# Mutating a minibinder against a plant O-methyltransferase dimerisation domain protein

The target is a plant O-methyltransferase dimerisation domain-containing protein from lamiids.

Target sequence: MGPSANIQLPTQAEEERNCTYAMQLMSSSVLPVVLHSTIQLDVFEILAKDKATKLSALEIVSHMPNCKNPDAATMLDRMLYVLASYSLLDCSVVKEENGVMKRVYVLGTM

Starting minibinder sequence: SESDIAKVLAKLFFIMLSEIKNLAKDFDGKDPDEFAKLFIENIIEQLKEIFGDDEELVEALEKALKNSKDLEESFKDHLLILHDVYALVKDANN

Backbone model:
């Protein structure tokens, strides 16, 4: 029962915190990338035209003249959700007839 | 064995950053769960090369990586967002 028995405790809990923190540091760089790209895509201008109306990602994509990607709404929705997690947009959830949940967005109150 | 927490954290960060860049080159938007498995496996291989003499540290890191749902989900979200940005911006610029 020596004091040295407690000096080197590389615990799974410690390394889980290290892994999580490293991933959080890497992931924090996603916001500048998303913000830059959504500005390029005029997302904030599309939402600004009617601040009272919340739009889904699909509705926002419909205002993009050169978007040919059939998965664009799904892709944009992930980016919009990042913006909402930083309060740049406000996100609400609407339930469709088939029980599927749909996110809708409006400019945040910042 | 002694581990410098800051040294371990720095190595983890750079390995993860390097590996997500490598996997993003091959990612086409499909099968993110498979890419998450590759991410974890490749990180573990690199950690064994760097810290191989410290078997206790490597075992703890391997268990931490394999058991972390939060890490897998964070990687998948990051990978998908990078793909989304590339795909949507490319279309808009054409």

Every structure and binding outcome here is a computational prediction, and nothing has been measured.

## Round 1: L57M

The starting design is our first template. In its third helix, L57 rests against target E15. Against the target, L57M makes for a worse predicted binder, so the leucine stays. The variant cannot be placed reliably on the target, leaving no contacts to read. A longer, more flexible side chain may fit this spot less well.

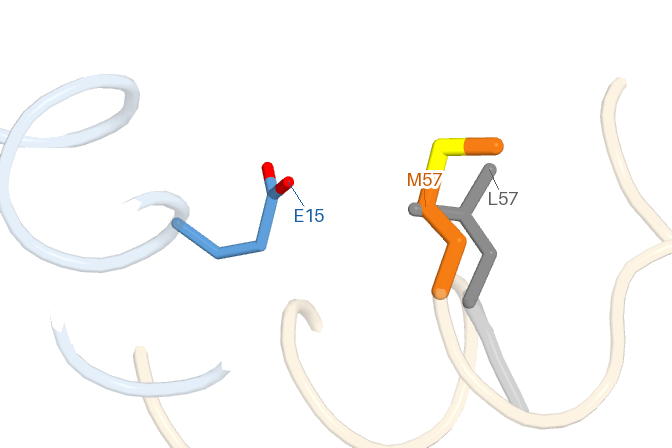
L57M beside target E15, with the old side chain in gray, the new one in orange and target residues in blue. Throughout, dashed lines are the polar contacts of just the one model drawn; some don't hold up in repeat predictions, and the text doesn't count them.

## Round 2: L9I

L9, in the binder's first helix, lies against target Y21 and A22. The predicted verdict on L9I is a greatly improved binder, and it becomes the template. The isoleucine keeps Y21 and trades A22 for N18. Branching closer to the backbone probably suits the surface between N18 and Y21, a turn apart on the target helix.

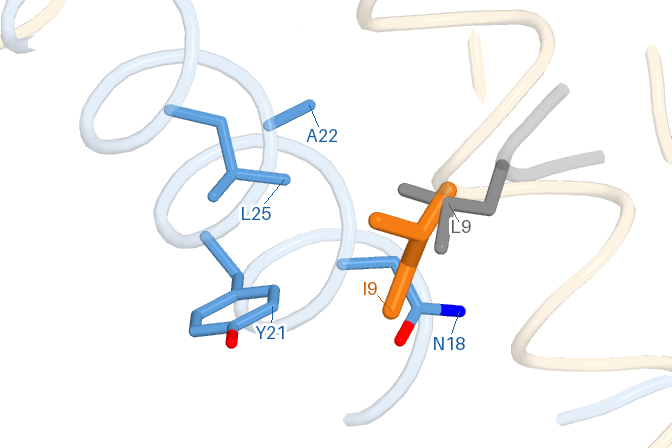
L9I with target N18, Y21, A22 and L25.

## Round 3: A64R

Binder A64, in helix 3, sits against target E16 and C19. Predicted affinity with A64R is severely compromised, and the mutation is dropped. No trustworthy binding mode emerges. The nearby glutamates might seem to invite arginine, but a site that an alanine can reach probably lacks room for so long a side chain.

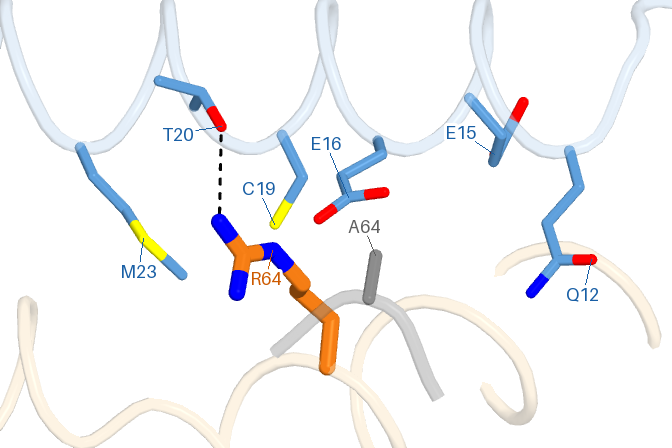
A64R with target Q12, E15, E16, C19, T20 and M23.

## Round 4: A64I+H78L

This pair replaces binder A64, against target E16 and C19, and H78 in helix 4, against target M26, S27 and V30. With both present, predicted binding appears greatly diminished, and neither is kept.

Both new residues extend their reach, I64 to target E15 and L78 to target M23. Meanwhile binder A60, K63 and L65 lose target E15, Q12 and C19, respectively. Helix 3 may have shifted, but this round cannot say which mutation is responsible.

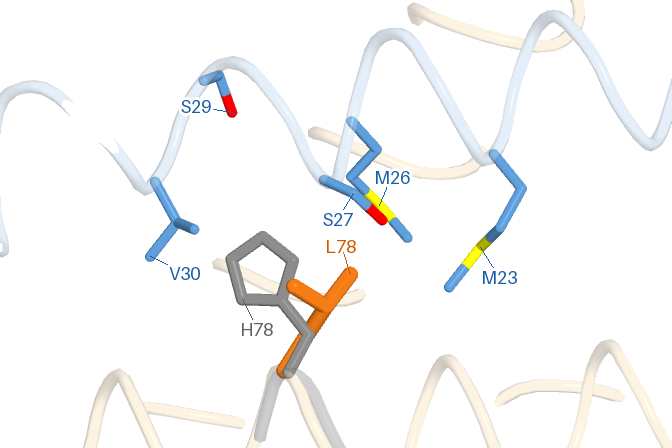
H78L with target M23, M26, S27, S29 and V30.

## Round 5: L12F

L12, in binder helix 1, meets target N18, C19 and A22. L12F makes for a far worse predicted binder, so the template stands. The modelled complex is too uncertain to inspect. C19 and A22 are small, which likely brings the helices close together and leaves little space for a rigid ring.

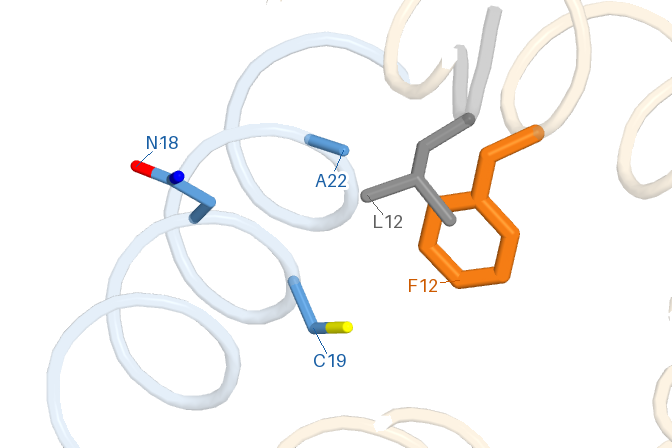
L12F with target N18, C19 and A22.

## Round 6: L88I

Near the end of binder helix 4, L88 nestles among target A72, M75 and L76. The computed verdict on L88I is a badly impaired binder, and the leucine is retained. The variant finds no convincing position on the target. Since the two residues are isomers, shape is the likely issue: this hydrophobic patch may need leucine's fork farther from the backbone.

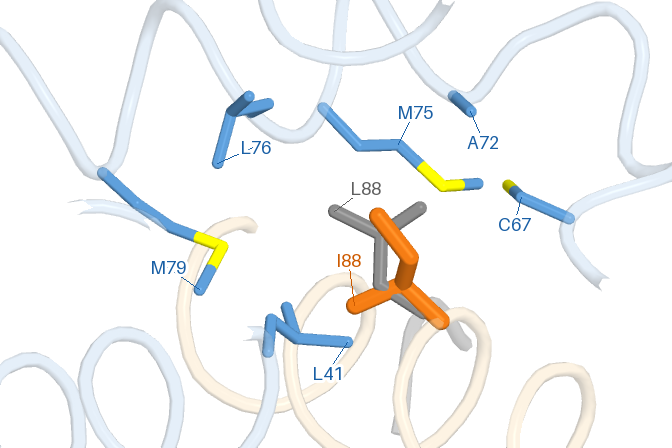
L88I with target L41, C67, A72, M75, L76 and M79.

## Round 7: D84G

Binder D84, in helix 4, forms a salt bridge with target R78 and lies against M75 and M79. Predicted affinity with D84G is greatly improved, and the mutation joins L9I in the template.

The salt bridge is gone, the glycine only grazes the methionines, and binder H78 loses target S27, so the contacts do not explain the gain. Perhaps burying a carboxylate beside methionines costs more than the salt bridge repays, or removing it lets the helix settle closer.

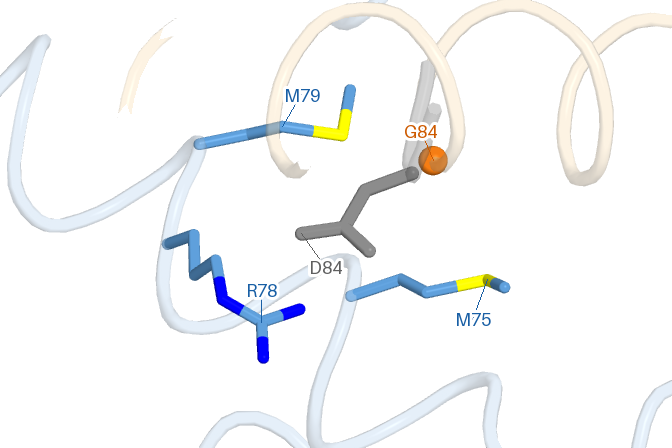
D84G with target M75, R78 and M79.

## Round 8: V85A

Next along helix 4, binder V85 touches target V33, S37 and M79. In the presence of V85A, predicted binding appears diminished, so the valine stays.

Alanine holds on to M79 alone. Binder L82 and Y86 pick up target V33, and binder V89 reaches target Q40, while binder A64 and D70 lose target C19 and M23. Valine probably fills a space between target helices that these rearrangements cannot make good.

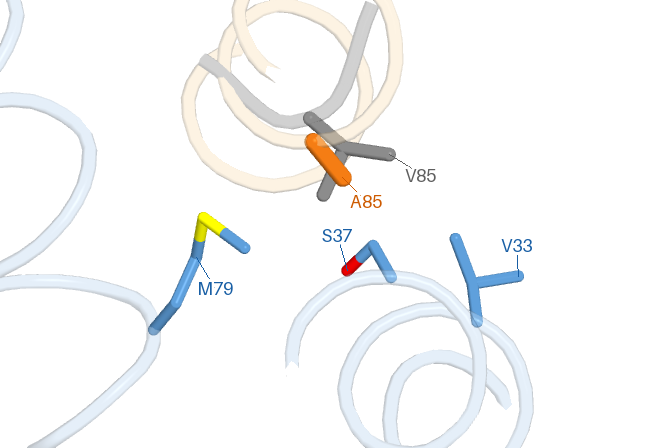
V85A with target V33, S37 and M79.

## Round 9: A60S+V85A

Binder A60, in helix 3, touches target T11 and E15 and makes a backbone hydrogen bond to Q12, while V85 meets target V33, S37 and M79. Together, A60S+V85A make for a worse predicted binder and are set aside.

S60 hydrogen-bonds to target E15, and A85 again keeps only M79. Binder helix 1 gains contacts with target A22, M23 and M26 but loses others with E14 and N18. V85A alone is already unfavorable, so it could account for the result, with the serine offering no rescue.

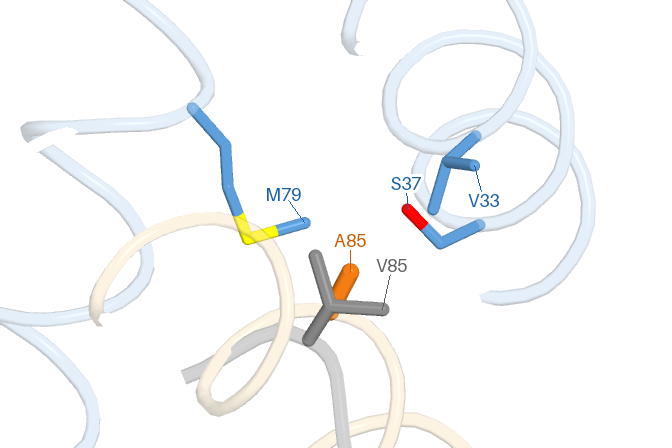
V85A, from the A60S+V85A variant, with target V33, S37 and M79.

## Round 10: I20L+A64I

Binder I20, in helix 1, has no consistent target contact in this template, and A64 sits against target E16 and C19. The predicted verdict on I20L+A64I is an improved binder, and both enter the template.

L20 reaches target M26, and I64 spans target Q12, E15, E16 and C19. Binder L17, H78 and I81 gain target S29, S27 and V82, although binder L12 loses target N18 and A22, and binder F39 loses M26. Fuller nonpolar packing plausibly helps, but the credit cannot be divided. Evidently I64 can be accommodated, which casts some suspicion on H78L in round 4.

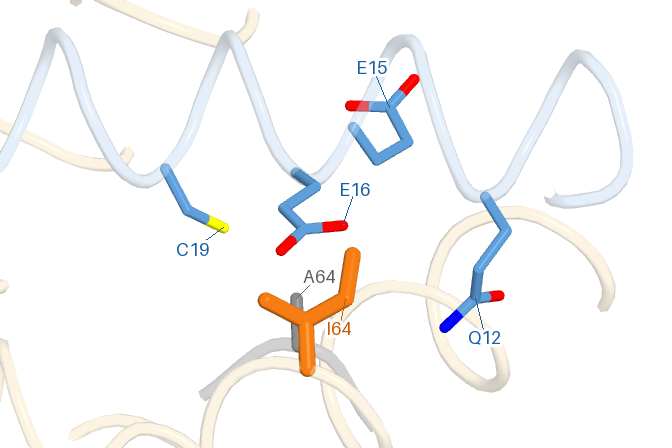
A64I with target Q12, E15, E16 and C19.

## Round 11: I5L

I5, near the start of binder helix 1, leans on target E14. Predicted affinity with I5L is essentially unaltered, and the template keeps isoleucine. The leucine merely brushes target N18, suggesting that this peripheral position contributes little either way.

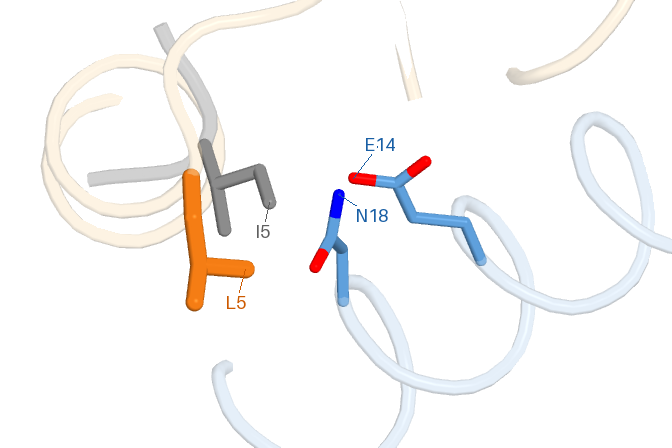
I5L with target E14 and N18.

## Round 12: L12Y

Binder L12 now touches just target C19. In the presence of L12Y, predicted binding appears sharply diminished, and the mutation is discarded.

Tyrosine contacts target N18 and C19 and hydrogen-bonds to E15. However, binder I64 loses E15 and C19, and binder L17 loses target S29, despite new contacts from binder V8, L57 and A60. Taken with L12F, this suggests that an aromatic ring is too bulky here and displaces its neighbors.

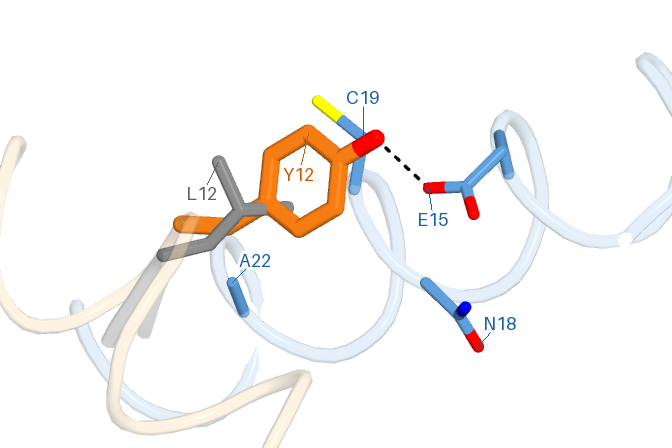
L12Y with target E15, N18, C19 and A22.

## Round 13: V8I

V8, in binder helix 1, only skims target E15 and N18. V8I makes for a practically unchanged predicted binder and is not carried forward. Isoleucine stays just as loosely engaged, so the extra carbon apparently finds nothing useful to bury.

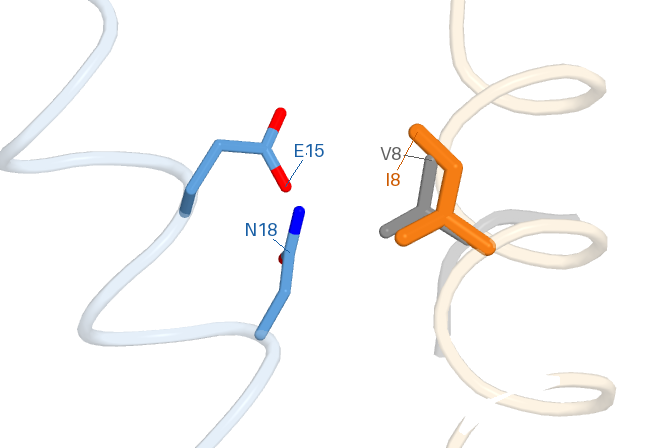
V8I with target E15 and N18.

## Round 14: F39L+H78L

Binder F39, in helix 2, makes glancing contact with target M26, and H78 lies against target S27 and V30. The computed verdict on F39L+H78L is an impaired binder, so the template stands.

L39 has no lasting target contact, and L78 exchanges S27 for M26 while keeping V30. Among other shifts, binder S74 loses its hydrogen bond to target S27. Histidine may suit the polar surroundings of S27 better than leucine. Both pairs containing H78L fare worse, though it is never tested alone.

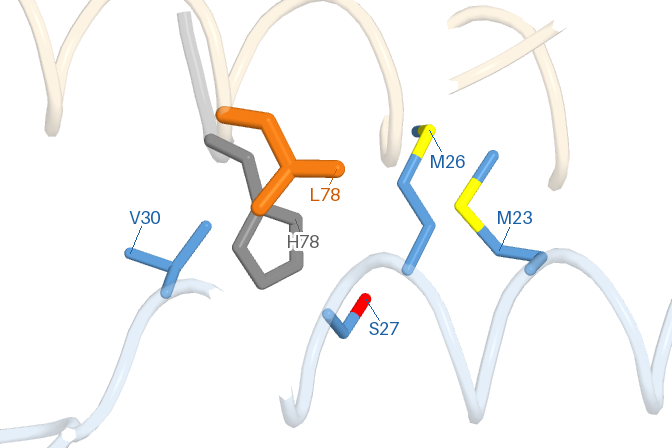
H78L with target M23, M26, S27 and V30.

## Round 15: A60S

In the present template, binder A60 only lightly touches target Q12 and E15. Predicted affinity with A60S is effectively unaltered, and alanine stays. Serine is similarly detached, without the hydrogen bond seen in round 9. Although the template has changed since then, this supports V85A as the liability in that pair.

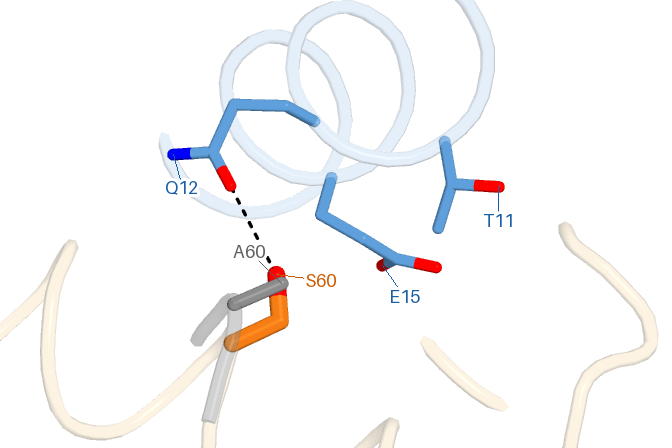
A60S with target T11, Q12 and E15.

## Round 16: L17Q

L17, in binder helix 1, rests on target S29. In the presence of L17Q, predicted binding appears largely unaffected, and the template is left alone. Glutamine preserves that contact, while binder L12 and F39 regain target A22 and M26. A small polar partner like serine probably accepts either kind of side chain.

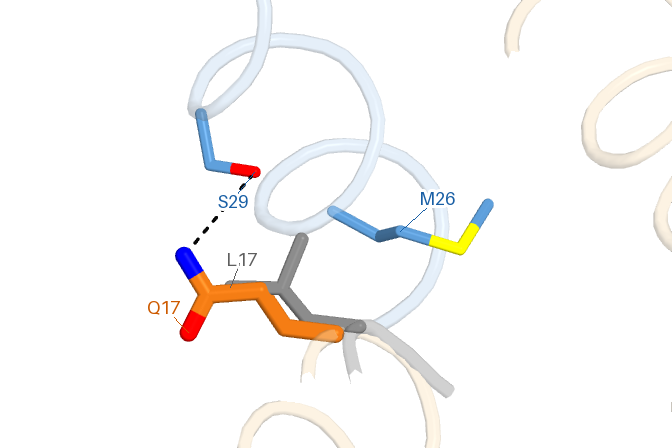
L17Q with target M26 and S29.

## Round 17: L57N

Binder L57 still lies against target E15. L57N makes for much the same predicted binder and is not adopted. Asparagine only grazes target P10 and E15, so leucine's contact looks dispensable. The setback with L57M may therefore reflect methionine's length, or simply the earlier template.

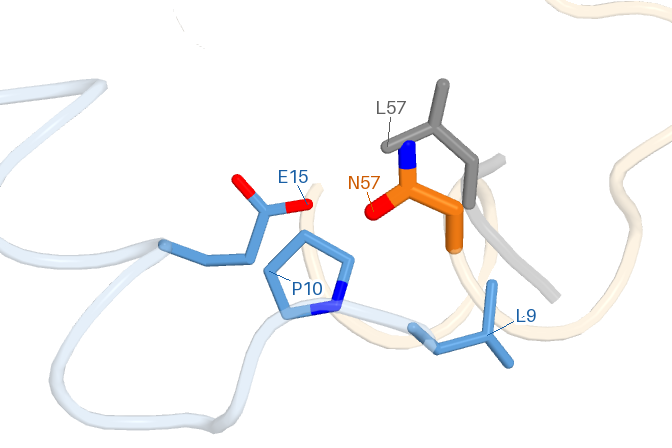
L57N with target L9, P10 and E15.

## Round 18: S74W+L80Y

In binder helix 4, S74 touches target M23 and hydrogen-bonds to S27, while L80 lies against target R78. The predicted verdict on S74W+L80Y is a severely impaired binder, and both are rejected.

W74 retains M23 and a hydrogen bond to S27 and adds M26, and Y80 stays against R78. Yet binder M16, L20 and D70 lose target A22, M26 and M23, respectively. Tryptophan crowding this region would fit those losses, but the tyrosine's share is unknown.

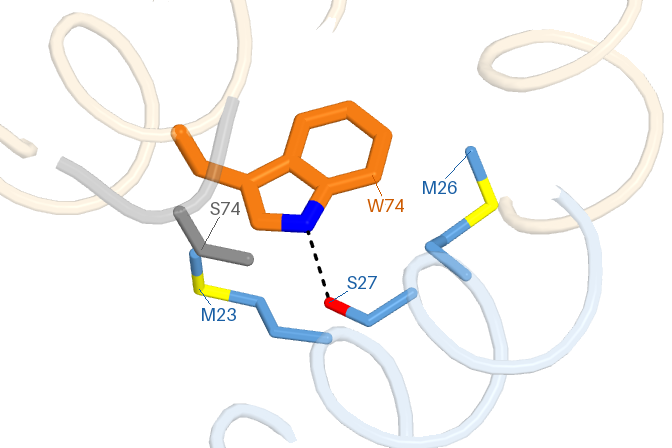
S74W with target M23, M26 and S27.

## The resulting design

The best design is the template from round 10, carrying L9I+I20L+A64I+D84G. It is predicted to bind far better than the starting design, with a confidently modelled interface.

Final sequence: SESDIAKVIAKLFFIMLSELKNLAKDFDGKDPDEFAKLFIENIIEQLKEIFGDDEELVEALEKILKNSKDLEESFKDHLLILHGVYALVKDANN

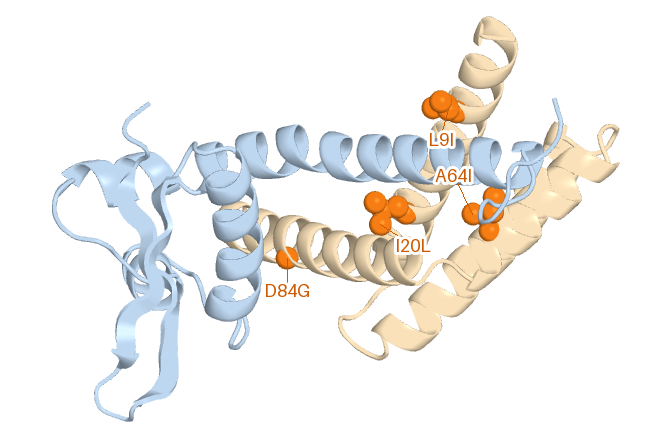
The whole final complex, with the target in pale blue, the binder in pale orange and side chains that differ from the start as orange spheres.

## What this target wants

The predictions favor closely fitted, mostly aliphatic side chains. Along target N18 to M26, binder helix 1 does best with isoleucine at 9 and leucine at 12, alongside the untested F13 and M16. Leucine at 20, against target M26, and isoleucine at 64, against target Q12 through C19, are favored as a pair.

On binder helix 4, the predictions favor valine at 85, against target V33, S37 and M79, and leucine at 88, among target L41, A72, M75 and L76. Glycine is preferred to aspartate at 84, despite the lost salt bridge. Binder S74 and H78 seem worth keeping beside target S27, although that evidence comes only from paired mutations.

Binder positions 5, 8, 17 and 60 tolerate the modest changes tried, and 57 accepts asparagine. The predictions argue against aromatic rings at 12, arginine at 64, alanine at 85, isoleucine at 88, the S74W+L80Y pair and, more tentatively, methionine at 57. A new hydrogen bond or contact is a poor guide when it comes at the expense of the neighboring fit.